Designing a nanobody against the HP domain of actin-binding LIM protein 3

The nanobody covers a mostly helical surface on the HP domain of human actin-binding LIM protein 3, where aromatic and aliphatic side chains lie among glutamates, glutamines and an arginine. All structures and binding changes described here are computed predictions, not experimental observations.

Target sequence: MREYKIYPYELLLVTTRGRNRLPKDVDRTRLERHLSQEEFYQVFGMTISEFDRLALWKRNELKKQARLF

Starting nanobody: EVQLVESGGGLVQPGGSLRLSCAASGFTISNYLMSWVRQAPGKGLEWIGRIFIIGNTNYNPSLKSLVTISRDNSKNTLYLQMNSLRAEDTATYYCAKSTPGPLNSGDGLEGLDYWGQGTTVTVSS

Residues are numbered sequentially along each chain, not by an antibody scheme. Every replacement is made in the binder, and each candidate is built from and compared with the best design so far.

1. Binder Leu103, in CDR3, rests against target Tyr41 and Gln42. What does L103A do? Predicted binding is essentially unchanged, so the starting design stays. Ala103 touches target Glu38 and Tyr41, while the backbones of binder Gly101 and Pro102 gain hydrogen bonds to target Glu39 and Gln42, respectively. These may offset the smaller side chain.

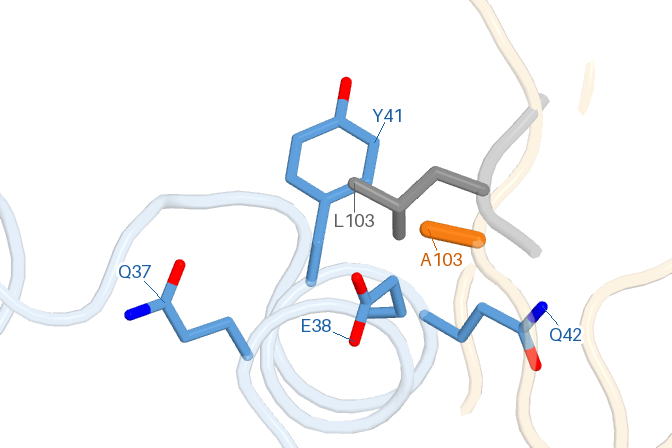
L103A beside target Glu38, Tyr41 and Gln42, with the old side chain gray, the new one orange and target residues blue. The close-ups each come from a single predicted structure, whose polar contacts are dashed; some don't hold up in repeat predictions, and the text doesn't count them.

2. Binder Ile53, in CDR2, touches target Tyr9, Gln42 and Val43, pairing backbones with the latter two. How does I53F+L103K fare, which also replaces the leucine against target Tyr41 and Gln42? It scores far below the starting design. Phe53 reaches target Ala66 and Arg67 but loses the backbone bond to Val43, and Lys103 moves to target Thr47. The bulky ring may displace CDR2, though neither replacement is tested alone.

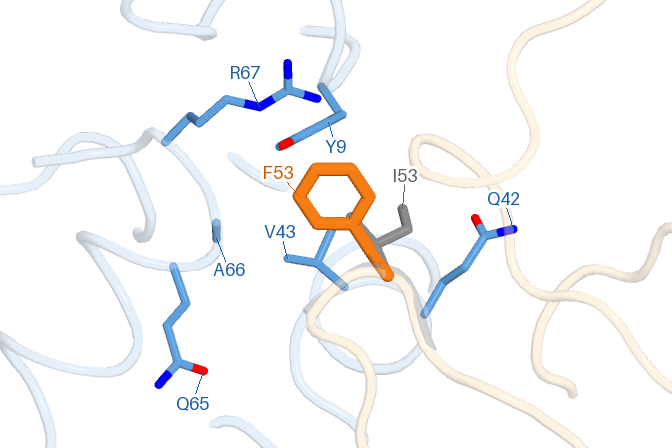
I53F among target Tyr9, Gln42, Val43, Ala66 and Arg67.

3. Binder Ser98, in CDR3, only grazes target Gln42. Does S98E matter? It is predicted to weaken binding greatly. Glu98 finds no stable partner, and new contacts appear elsewhere, including binder Pro100 against target Glu39. An unpaired negative charge near an acidic surface may push the loop into a poorer arrangement.

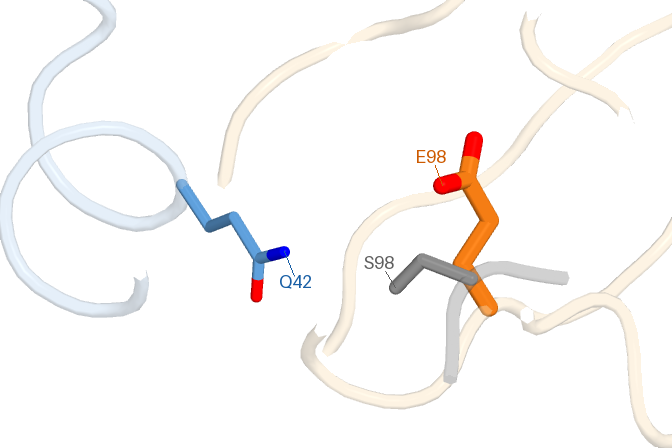
S98E with target Gln42.

4. Binder Ile53 contacts target Tyr9, Gln42 and Val43, binder Ile54 lies against target Val43, Phe44, Gln65 and Ala66, and binder Gly101 brushes target Glu38 and Gln42. What follows from I53M+I54Y+G101R? The predicted effect is strongly negative. The complex cannot be modelled reliably, so the new contacts are unknown. Crowding around CDR2 is plausible, but no single replacement can be blamed.

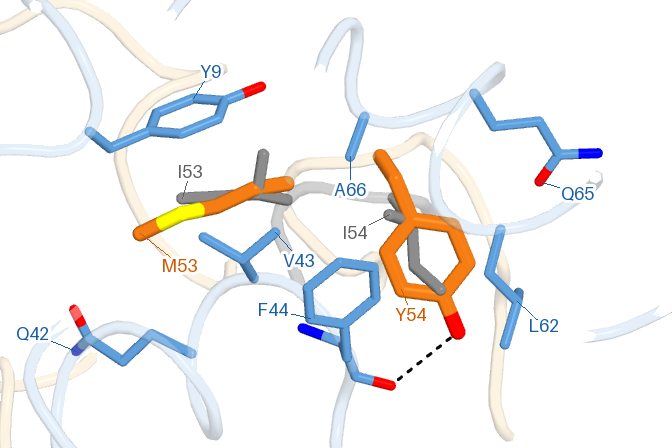
I53M+I54Y with target Tyr9, Gln42, Val43, Phe44, Gln65 and Ala66.

5. Binder Tyr32, in CDR1, scarcely reaches target Glu10. What happens with Y32K? It is predicted to strengthen binding and is carried forward. Lys32 forms a salt bridge with target Glu10. The gain may come from pairing opposite charges, from removing a poorly accommodated ring, or from both.

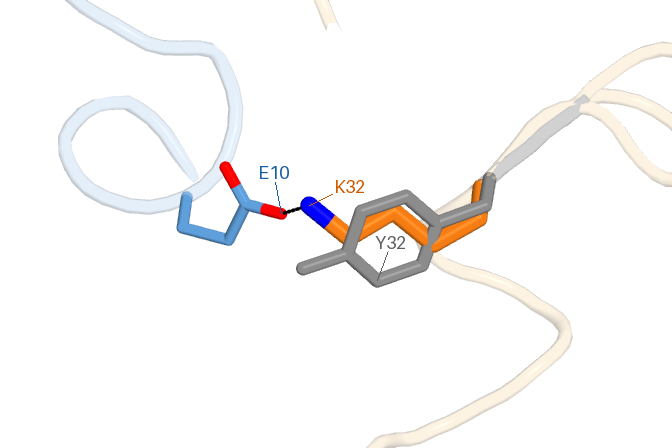
Y32K with target Glu10.

6. In CDR3, binder Ser98 grazes target Gln42, binder Thr99 hydrogen-bonds to it through the backbone, and binder Pro102 skims target Glu38. How does S98I+T99A+P102A compare? It scores slightly above the best design so far, and all three replacements are kept. Ile98 remains marginal, Ala99 retains the bond, and Ala102 adds its own backbone bond to target Gln42. Binder Ser30 and Leu103 release target Arg67 and Tyr41, respectively. Removing proline may let the loop settle around the glutamine, although that change is not isolated.

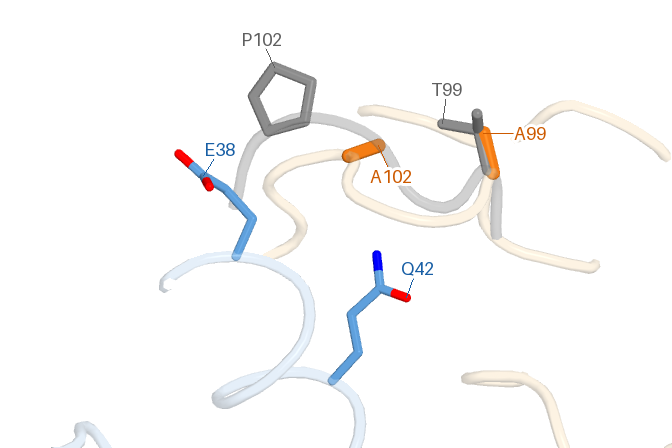
T99A+P102A near target Glu38 and Gln42.

7. Binder Leu103 now lacks a steady partner, and its neighbor Asn104 only brushes target Tyr41. What does L103K+N104I bring? It is computed to be slightly favorable, and both replacements are carried forward. Lys103 lies against target Glu38 and Ile104 against target Tyr41. Backbone hydrogen bonds also form from binder Ser30 to target Arg67 and from binder Gly101 to target Gln42. A positive charge beside glutamate and a hydrophobic group beside a ring could each contribute.

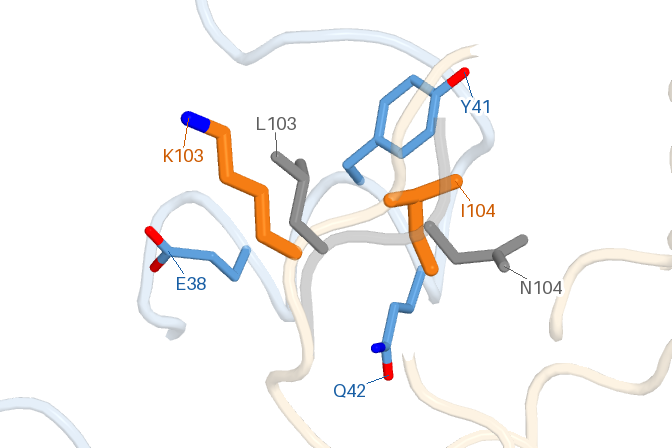
L103K+N104I with target Glu38, Tyr41 and Gln42.

8. Binder Lys32 makes a salt bridge with target Glu10. What is the effect of K32S? The candidate scores about level with the best design so far, and lysine stays. Ser32 has no lasting contact, and binder Asn31 stops packing against target Tyr9 and Glu10. The salt bridge thus seems dispensable here, suggesting that the earlier gain owes something to removing tyrosine.

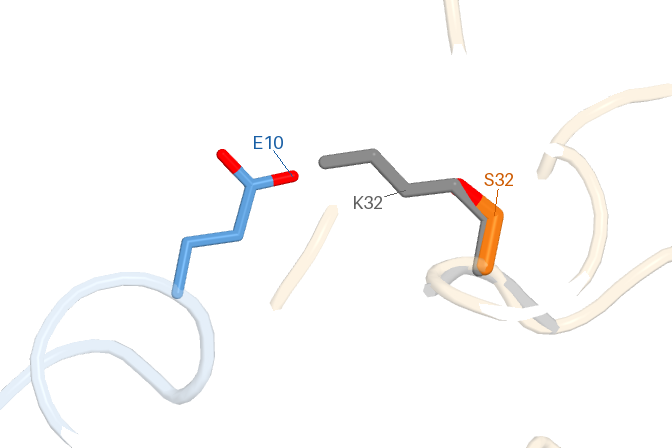
K32S with target Glu10.

9. Binder Asn31, in CDR1, touches target Tyr9 and Glu10 and hydrogen-bonds to target Glu10 and Arg67. How does N31D fare? The predicted effect is roughly neutral, and asparagine is retained. Asp31 forms a salt bridge with target Arg67, while the one between binder Lys32 and target Glu10 disappears. Gains and losses may cancel at a position lying between opposite charges.

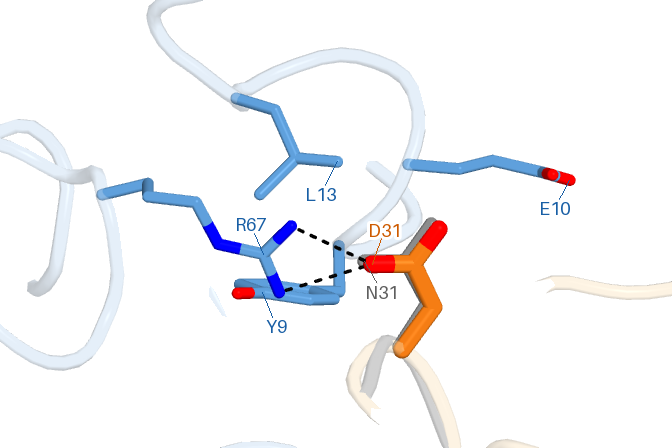
N31D among target Tyr9, Glu10, Leu13 and Arg67.

10. In CDR2, binder Phe52 covers target Tyr41, Gln42 and Gly45, and binder Asn56 hydrogen-bonds to the backbone of target Phe44. Binder Ile104 meets target Tyr41. What does F52M+N56M+I104W do? It is predicted to impair binding severely. Met52 and Trp104 keep the same partners, but Met56 trades the hydrogen bond for contact with target Gly45. Backbone bonds vanish between binder Ile53 and target Val43, and from binder Ala99 and Gly101 to target Gln42. Hydrophobic contact apparently cannot replace this polar network, though each replacement's share is unknown.

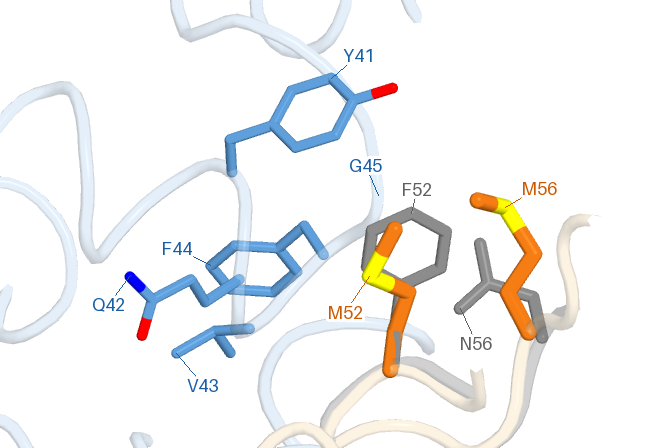
F52M+N56M with target Tyr41, Gln42, Phe44 and Gly45.

11. Binder Ile54 pairs backbones with target Val43 and nestles among target Val43, Phe44, Gln65 and Ala66. What comes of I54L, a swap between isomers? It is computed to be unfavorable. Leu54 keeps its backbone bond but packs against target Leu62 in place of Val43. Binder Ile53 loses its bond to target Val43, as does binder Ser30 to target Arg67. Isoleucine's branching close to the backbone probably fits this site more closely.

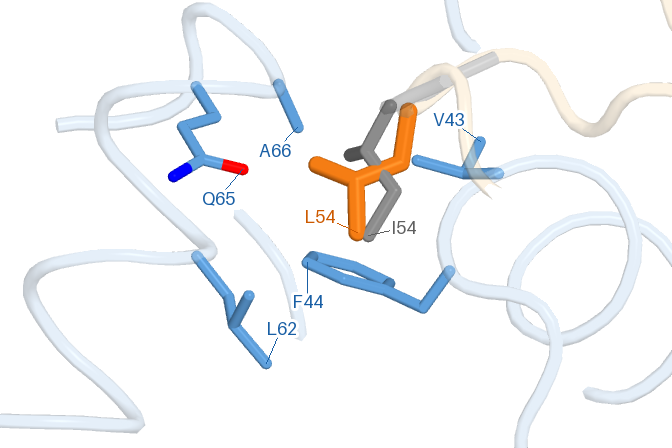
I54L among target Val43, Phe44, Leu62, Gln65 and Ala66.

12. The ring of binder Phe52 spans target Tyr41, Gln42 and Gly45. Where does F52N stand? It scores far below the best design so far. Asn52 makes only glancing contact, and binder Ile53 loses its backbone bonds to target Gln42 and Val43. The ring likely both covers the surface left open by glycine and holds the adjoining binder backbone in place.

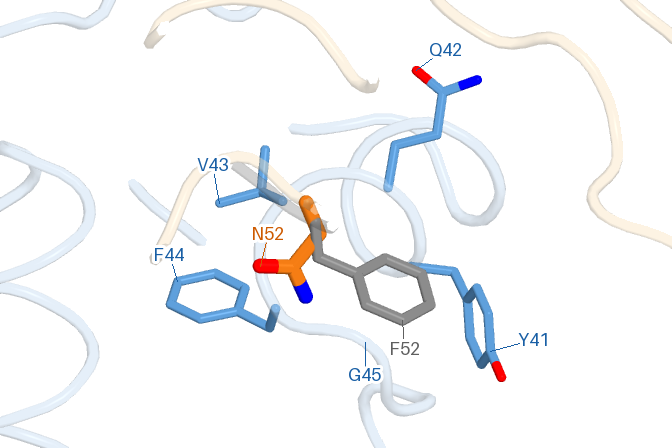
F52N beside target Tyr41, Gln42, Val43, Phe44 and Gly45.

13. With binder Lys32 paired to target Glu10 and binder Phe52 over target Tyr41, Gln42 and Gly45, what does K32S+F52N give? The predicted effect is large and negative. Ser32 has no stable partner, Asn52 hardly meets the surface, and binder Ile53 lets go of target Gln42. Given how each replacement behaves alone, losing the phenylalanine is the likely cause.

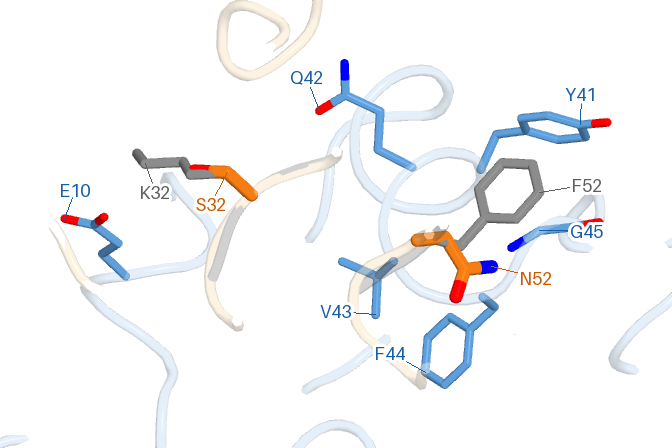
K32S+F52N with target Glu10, Tyr41, Gln42 and Gly45.

14. Binder Phe52 and Ile54 together cover the target from Tyr41 to Gly45, and the backbone of binder Ala102 bonds to target Gln42. What about F52D+I54V+A102S? It is predicted to weaken binding sharply. No dependable arrangement of the complex emerges, so contacts cannot explain the result. Burying a charge where the ring sat could be costly, but the other replacements may contribute.

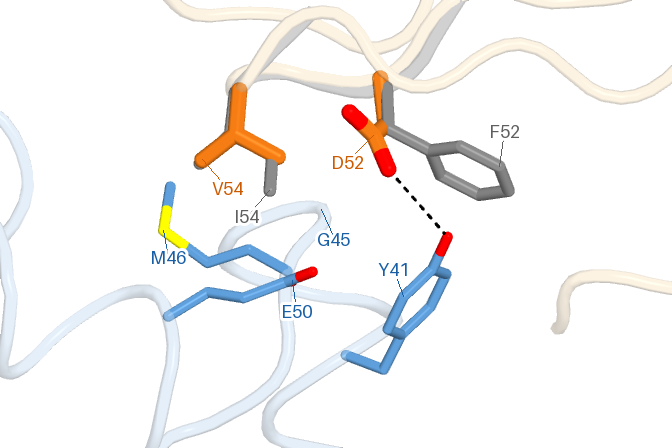
F52D+I54V, with the old binder laid onto the new pose, near target Tyr41, Gly45, Met46 and Glu50.

15. Binder Leu33, in CDR1, presses on target Gln42, which binder Phe52 also covers along with target Tyr41 and Gly45. How does L33A+F52L compare? It scores below the best design so far. Ala33 scarcely reaches target Gln42, and Leu52 packs against that residue alone. Binder Ile53 and Asn56 lose their bonds to the backbones of target Val43 and Phe44, respectively. These smaller side chains probably leave the interface underfilled despite being hydrophobic.

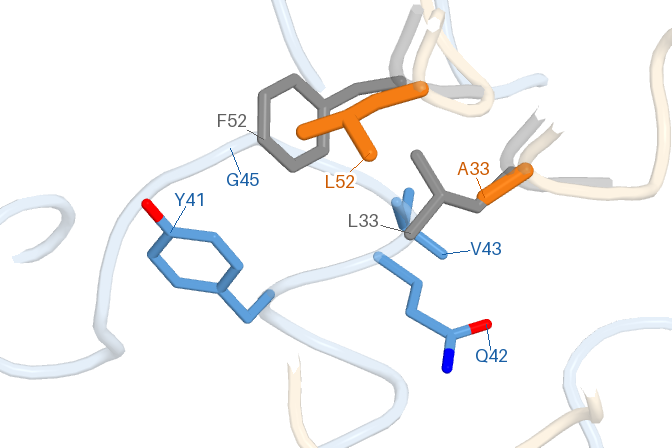
L33A+F52L with target Tyr41, Gln42, Val43 and Gly45.

16. Binder Ile53 contacts target Tyr9, Gln42 and Val43, while binder Asn56 and Ala99 hydrogen-bond to target Phe44 and Gln42, respectively. What results from I53K+N56R+A99Q? It is predicted to impair binding. Arg56 and Gln99 preserve those bonds. Lys53 adds a salt bridge to target Glu39 and a hydrogen bond to target Gln42, but loses its backbone pairing with target Val43. The new polar contacts may not repay that loss and the cost of partly burying charge, though the replacements are not separated.

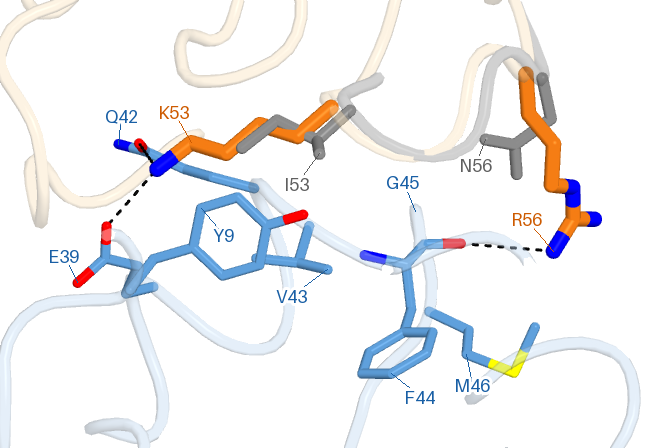
I53K+N56R among target Tyr9, Glu39, Gln42, Val43 and Phe44.

The best design overall is candidate 7, which carries Y32K+S98I+T99A+P102A+L103K+N104I. It scores far above the starting nanobody, and its interface is predicted with confidence.

Final sequence: EVQLVESGGGLVQPGGSLRLSCAASGFTISNKLMSWVRQAPGKGLEWIGRIFIIGNTNYNPSLKSLVTISRDNSKNTLYLQMNSLRAEDTATYYCAKIAPGAKISGDGLEGLDYWGQGTTVTVSS

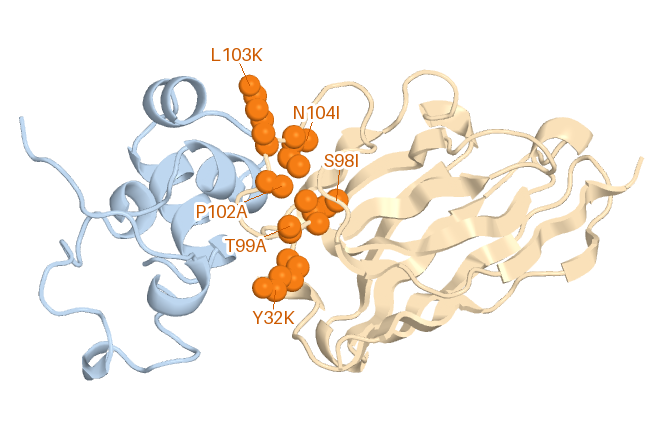
The whole final complex, with the target pale blue, the binder pale orange and the side chains that differ from the start as orange spheres.

The predictions favor a binder whose CDR2 backbone pairs with target Gln42 and Val43. That core is best served by an aromatic Phe52 and the branched, hydrophobic Ile53 and Ile54, with binder Asn56 bonding to the backbone of target Phe44 and binder Leu33 resting on target Gln42. In CDR3, they modestly favor a loop with Ile98 and small residues at 99 and 102 that offers its backbone to target Gln42, followed by Lys103 beside target Glu38 and hydrophobic Ile104 on target Tyr41, although these gains come in groups. CDR1 is more permissive: lysine or serine serves at binder position 32, and asparagine or aspartate at 31.

The predictions disfavor a small polar residue at binder position 52, leucine at 54 and glutamate at 98, as well as the tested combinations that remove the ring at 52 or put bulk or charge at 53. Added side-chain contacts are not expected to help when they come at the expense of CDR2's backbone pairing with the target.